Redesigning a nanobody against a Rieske domain-containing protein

The target is a Rieske domain-containing protein: MFIALERLINLDEGYRRSFQVAGRSLLLLVVEGQPVLLENRCPHQGASLHDASLQGRVLRCARHGVEFDLRSGQALNAQCTGLSLLHTAYDGDRIGVDL

The starting binder is a nanobody (VHH): QVQLQESGGGLVQAGGSLKLSCTASGLISGIKLMGWFRQIARKKREFVASIRIKSGTTNYLDSVKGRFIISRDDAKNTLYLQMNSLKPEDTAVYYCAAFERIYDYDDDGYKEYWGQGTQVTVSS

This is the structural model for those sequences.
Amino acid sequence: MFIALERLINLDEGYRRSFQVAGRSLLLLVVEGQPVLLENRCPHQGASLHDASLQGRVLRCARHGVEFDLRSGQALNAQCTGLSLLHTAYDGDRIGVDL
Amino acid sequence: QVQLQESGGGLVQAGGSLKLSCTASGLISGIKLMGWFRQIARKKREFVASIRIKSGTTNYLDSVKGRFIISRDDAKNTLYLQMNSLKPEDTAVYYCAAFERIYDYDDDGYKEYWGQGTQVTVSS
């Protein structure tokens, strides 16, 4: 089932917004022109990633500084599971997710 | 108001190429984003590619990355889609679209313009 999150016109570089969808918190980012959708939950200890810092494609959790590669989701400086990356879906001029 | 006219569709064999064009006219100075979308009967209109007018930043549907190239000729106000290595699943009506932000509010500051569509048919 498609759940719309945002209109394509709004997806400027540096876009960041969280969404509450079907009991989940999702984070939508635009990095190097590409949308990235992920669970808004740091795999390390569950902190929100809304305030994470971003350098290139590396997302750094604000709570404990664990860094993740946004392309693979893998943790770069800690022993934890990676980000839960979701596939984006489209319906007309809207980006969203199929859940 | 913006008018969009597509051209360049047709019948092509799998592995072939087509180049779609979309000429924009009217009050085009407010357009922020242009793109190509496609629709197979009884399915959602699927995003294919977009280009942001100011930055030139492009984005593509994953299944067309590396095969399709979106570009724009500013002097001619024309949007292009070069489609290479075409597959039967690329068969669809292709639409040019343009998007304008009028206000920075969600529902009140947004306009979309669509062309009439051009058929692309890829035979196996």

Residues are numbered sequentially along each chain, not by an antibody scheme. The site on the target comprises a short helix (Leu8, Ile9, Asn10), its neighbors Arg7, Leu11 and Asp12, and the stretches Gly33 to Pro35 and Tyr90 to Asp93. The nanobody meets it with all three complementarity-determining regions (CDRs) and part of its framework. All structures and effects on binding here are estimates from computation, not measurements. Each design makes one or more replacements in the best binder so far, the incumbent.

The p.Leu33Asp variant is predicted to bind far less avidly than the incumbent. Leu33, in CDR1, lies against target Leu8, whereas the variant cannot be placed reliably on the target. Burying a carboxylate beside that hydrophobic side chain is probably costly.

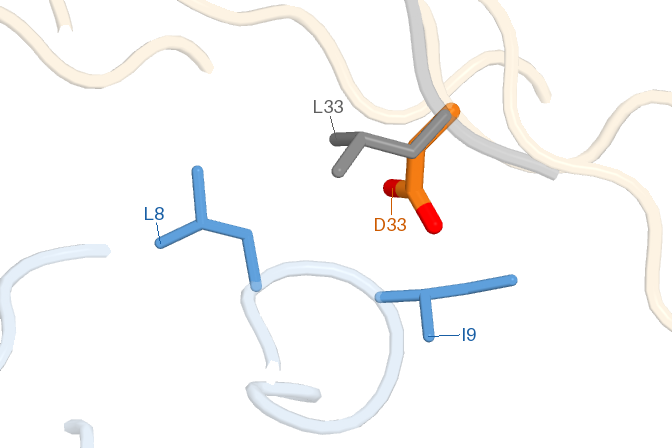
The p.Leu33Asp variant is laid onto the earlier pose, with the old side chain gray, the new one orange, and target Leu8 and Ile9 blue. Dashes in these pictures mark polar contacts in a single prediction; the discussion ignores those that don't recur across predictions.

Introduced into CDR3, p.Tyr110Leu is a roughly neutral change for predicted binding, and the incumbent stays. Tyrosine rests on target Arg7 and hydrogen-bonds to target Asp93. Leucine loses the bond but touches both Arg7 and Ile9 of the target, so added packing may compensate.

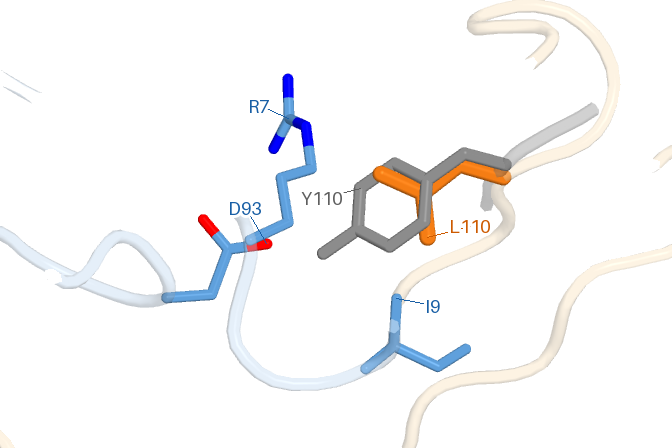
Binder p.Tyr110Leu is shown with target Arg7, Ile9 and Asp93.

When p.Leu33Ile is assessed, the variant is computed to bind less strongly than the incumbent. Isoleucine retains target Leu8 and also reaches target Ile9, so the contacts alone do not explain the loss.

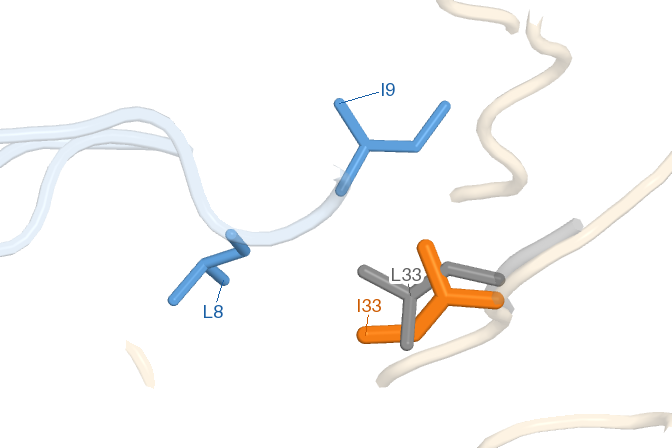
Binder p.Leu33Ile is shown with target Leu8 and Ile9.

Engineered together into CDR3, p.Phe99Pro and p.Arg101Lys greatly loosen predicted binding. Phe99 sits against target Ile9 and Asp93, and Arg101 hydrogen-bonds to target Asn10; their successors only graze these partners. New contacts elsewhere, including a salt bridge from binder Glu112 to target Arg7, apparently fail to compensate. Either replacement, or both, could be responsible.

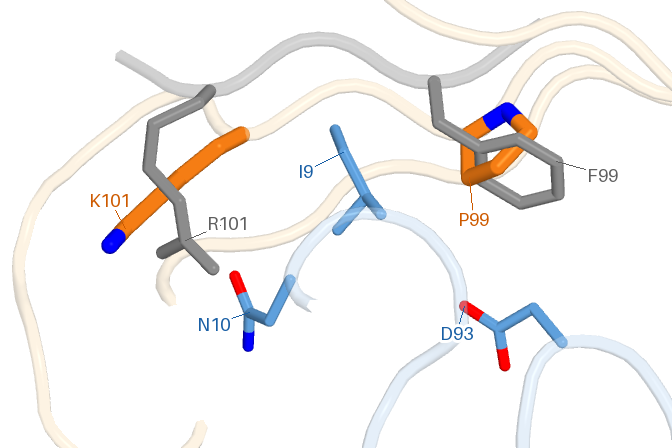
Binder p.Phe99Pro and p.Arg101Lys appear with target Ile9, Asn10 and Asp93.

Compared with the incumbent, p.Asn59Thr is stronger in predicted binding and is carried forward. In CDR2, asparagine merely brushes target Gly33, Gln34 and Pro35. Threonine hydrogen-bonds to the Gly33 backbone and leans on Pro35. Its hydroxyl and methyl groups plausibly suit this pairing of exposed backbone and nonpolar ring.

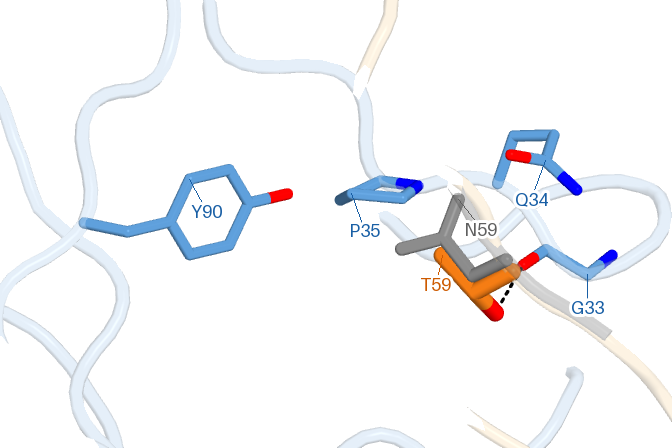
Binder p.Asn59Thr appears with target Gly33, Gln34, Pro35 and Tyr90.

The p.Leu33Phe variant is expected to bind worse. Like leucine, phenylalanine contacts target Leu8. Binder Lys32 also gains a hydrogen bond to the target Ile9 backbone, and binder Asp108 a salt bridge to target Arg7. These contacts leave the decline unexplained, though the larger ring may fit less well.

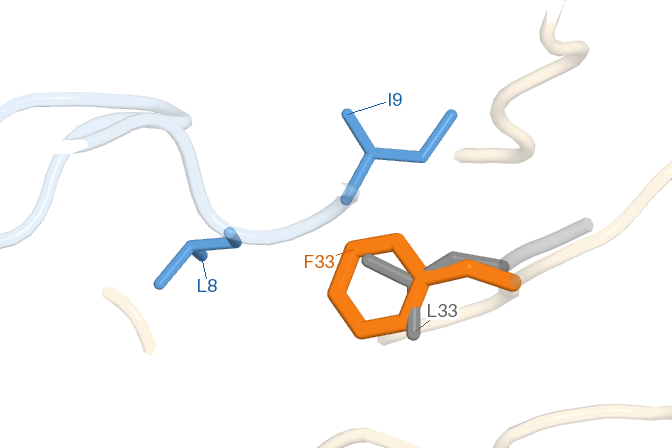
Binder p.Leu33Phe is drawn beside target Leu8 and Ile9.

The design combining p.Thr59Phe and p.Arg101Pro is predicted to bind less avidly than the incumbent. Phe59 spreads across target Leu8, Leu11, Val30, Gly33 and Pro35 but forfeits the hydrogen bond to Gly33. Pro101 touches target Ile9, as the incumbent's arginine does, but loses the bond to target Asn10. The lost bonds may outweigh the extra packing, although the two replacements cannot be judged separately.

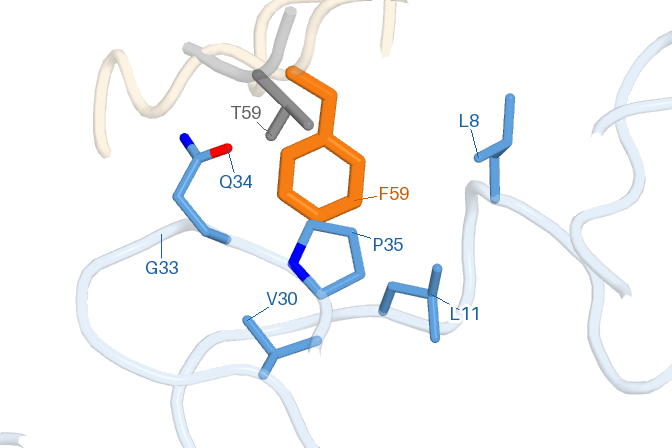
Binder p.Thr59Phe is drawn with target Leu8, Leu11, Val30, Gly33, Gln34 and Pro35.

Introduced into this binder, p.Tyr110Arg is a setback for modelled binding. In the present incumbent, Tyr110 lies against target Arg7 and hydrogen-bonds to it. Arginine forms a salt bridge with target Asp93 but brings its positive charge close to Arg7, and repulsion may cancel the benefit.

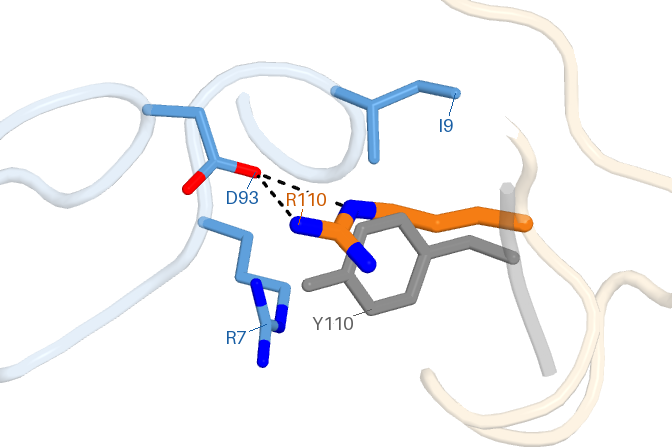
Binder p.Tyr110Arg is shown with target Arg7, Ile9 and Asp93.

For p.Tyr110Ala, the computation indicates weaker binding than the incumbent's. Alanine touches target Ile9 but gives up both interactions with target Arg7. Since leucine keeps that packing and is tolerated, a methyl group is probably too small here.

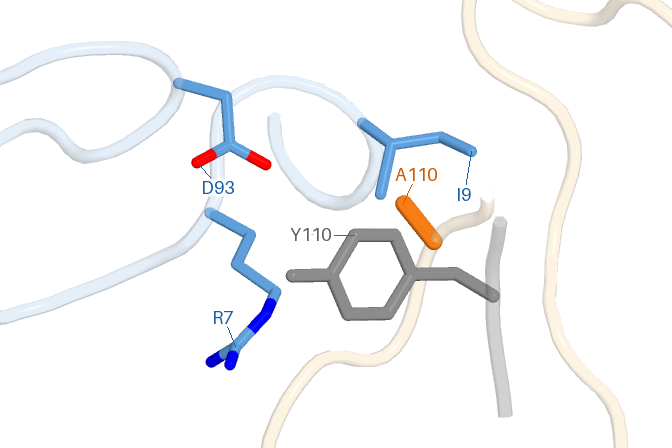
Binder p.Tyr110Ala appears with target Arg7, Ile9 and Asp93.

Engineered into the incumbent, p.Leu33Thr sharply loosens predicted binding. Where leucine meets target Leu8, the threonine variant yields no dependable bound arrangement. A shorter, more polar side chain presumably covers this hydrophobic spot poorly.

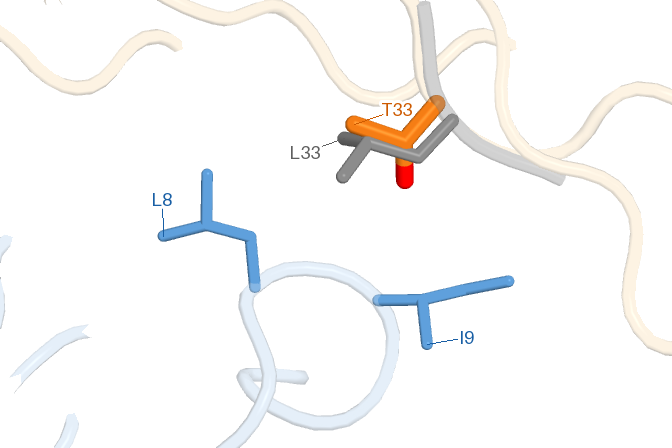
Binder p.Leu33Thr is drawn with target Leu8 and Ile9.

Against the incumbent, the pair p.Lys32Asn and p.Tyr110Asp is far weaker in predicted binding. In CDR1, Asn32 keeps lysine's contact with target Ile9 but loses its salt bridge to target Asp12. Asp110 trades tyrosine's packing and hydrogen bond with target Arg7 for a salt bridge. That new charge pair seems insufficient, though each replacement's share is unknown.

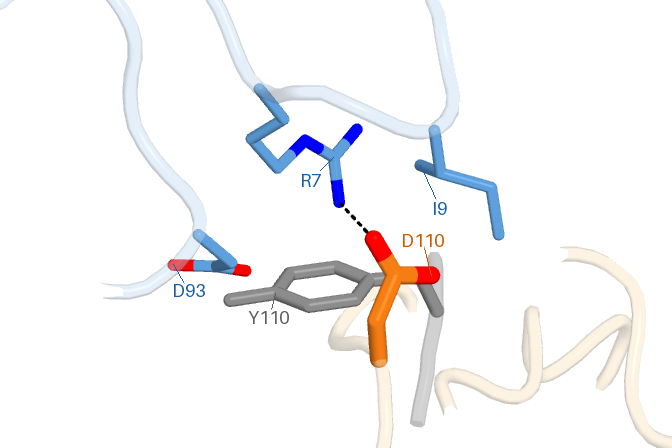
Binder p.Tyr110Asp is shown with target Arg7, Ile9 and Asp93.

The p.Glu112Ser variant is predicted to bind better and becomes the incumbent. Glu112, in CDR3, holds a negative charge near target Asp93, while serine makes no lasting contact with the target. The gain probably comes from relieving repulsion, which requires no new bond.

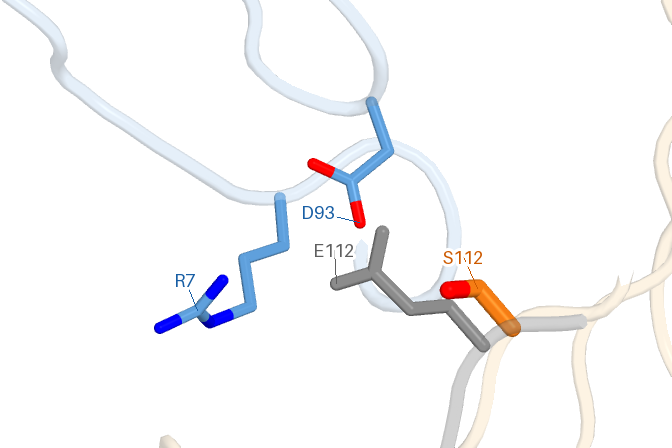
Binder p.Glu112Ser appears with target Arg7 and Asp93.

The p.Phe99Lys variant is expected to bind far less avidly than the incumbent. Phenylalanine lies against target Ile9 and Asp93, and with lysine no trustworthy pose emerges. Although lysine might in principle pair with Asp93, a nonpolar cover for Ile9 appears to matter more.

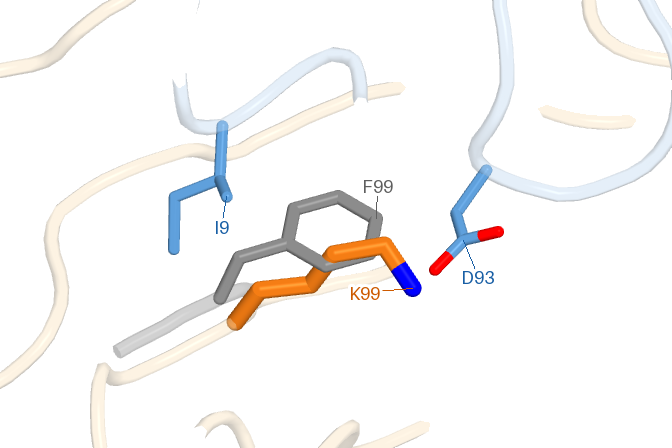
Binder p.Phe99Lys is drawn with target Ile9 and Asp93.

Introduced together, p.Thr57His and p.Tyr110Glu are a large setback for predicted binding. In CDR2, threonine hardly reaches target Gly33, whereas histidine contacts it and target Glu13. Glu110 touches target Ile9 but loses tyrosine's packing and hydrogen bonds with target Arg7 and Asp93, and puts a like charge near the latter. Binder Arg52 also loses its bond to the target Leu11 backbone. Repulsion is a plausible cause, but neither replacement is tested alone.

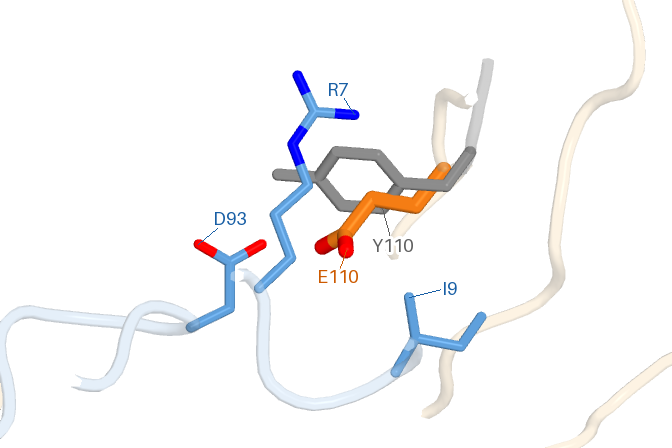
Binder p.Tyr110Glu is shown with target Arg7, Ile9 and Asp93.

When p.Arg52Met is assessed, it is computed to bind far less strongly than the incumbent. Arg52, in CDR2, hydrogen-bonds to the backbone of target Leu8, Ile9 and Leu11 and forms a salt bridge with target Asp12. Methionine offers only packing, against Ile9 and Leu11, and the binder's framework loses contacts with target Leu8, Asp91 and Gly92. Arginine probably anchors the binder because carbonyls at the end of a helix suit a positively charged donor.

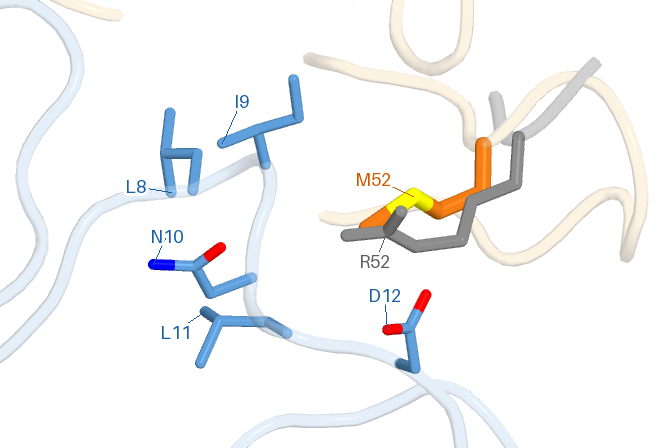
Binder p.Arg52Met appears with target Leu8 through Asp12.

Engineered into CDR3, p.Arg101Tyr and p.Asp107Asn tighten predicted binding, and both are kept. Tyr101, like arginine, rests on target Ile9 and hydrogen-bonds to target Asn10. Asp107 bonds through its backbone to target Arg7, whereas Asn107 has no persistent partner on the target. The contacts do not account for the gain, and neither replacement can be credited alone.

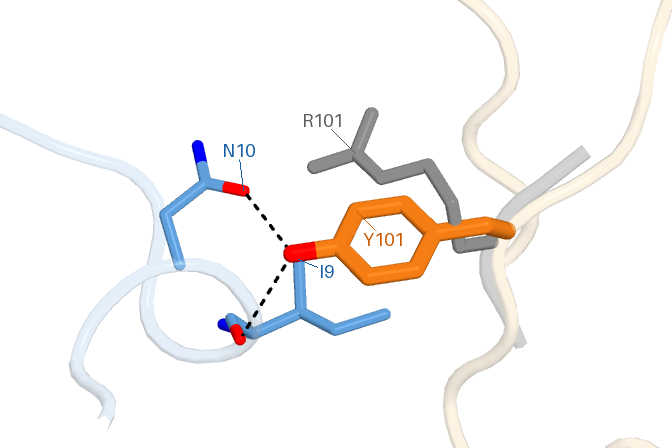
Binder p.Arg101Tyr is drawn with target Ile9 and Asn10.

The best design overall carries p.Asn59Thr, p.Arg101Tyr, p.Asp107Asn and p.Glu112Ser. Its interface is modelled with confidence, and it is predicted to bind far better than the starting nanobody.

Its sequence is: QVQLQESGGGLVQAGGSLKLSCTASGLISGIKLMGWFRQIARKKREFVASIRIKSGTTTYLDSVKGRFIISRDDAKNTLYLQMNSLKPEDTAVYYCAAFEYIYDYDNDGYKSYWGQGTQVTVSS

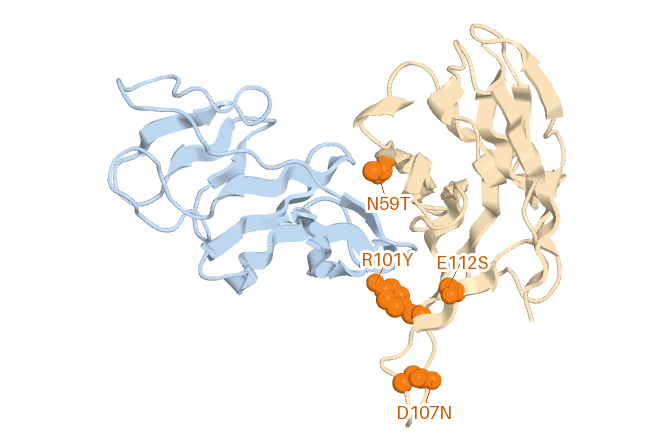
The whole final complex shows the target in pale blue, the binder in pale orange, and side chains that differ from the start as orange spheres.

Against this target, the predictions favor a hydrophobic center bordered by polar bonds. Binder Leu33 covers target Leu8 and outperforms every alternative tried, while binder Phe99 covers target Ile9. Framework Phe37, Phe47 and Leu61, never varied, extend the packing over target Leu8 and Tyr90. At the border, the favored binder has Arg52 for the target's helix end and Asp12, Thr59 for the target Gly33 backbone, and a large uncharged residue, tyrosine or leucine, at position 110 against target Arg7. It also retains Lys32 for target Asp12 and a side chain at 101 that can hydrogen-bond to target Asn10, though the evidence for these comes only from paired replacements. The predictions argue against polar or charged side chains at binder positions 33 and 99, a small or charged one at 110, and an acidic one at 112 facing target Asp93.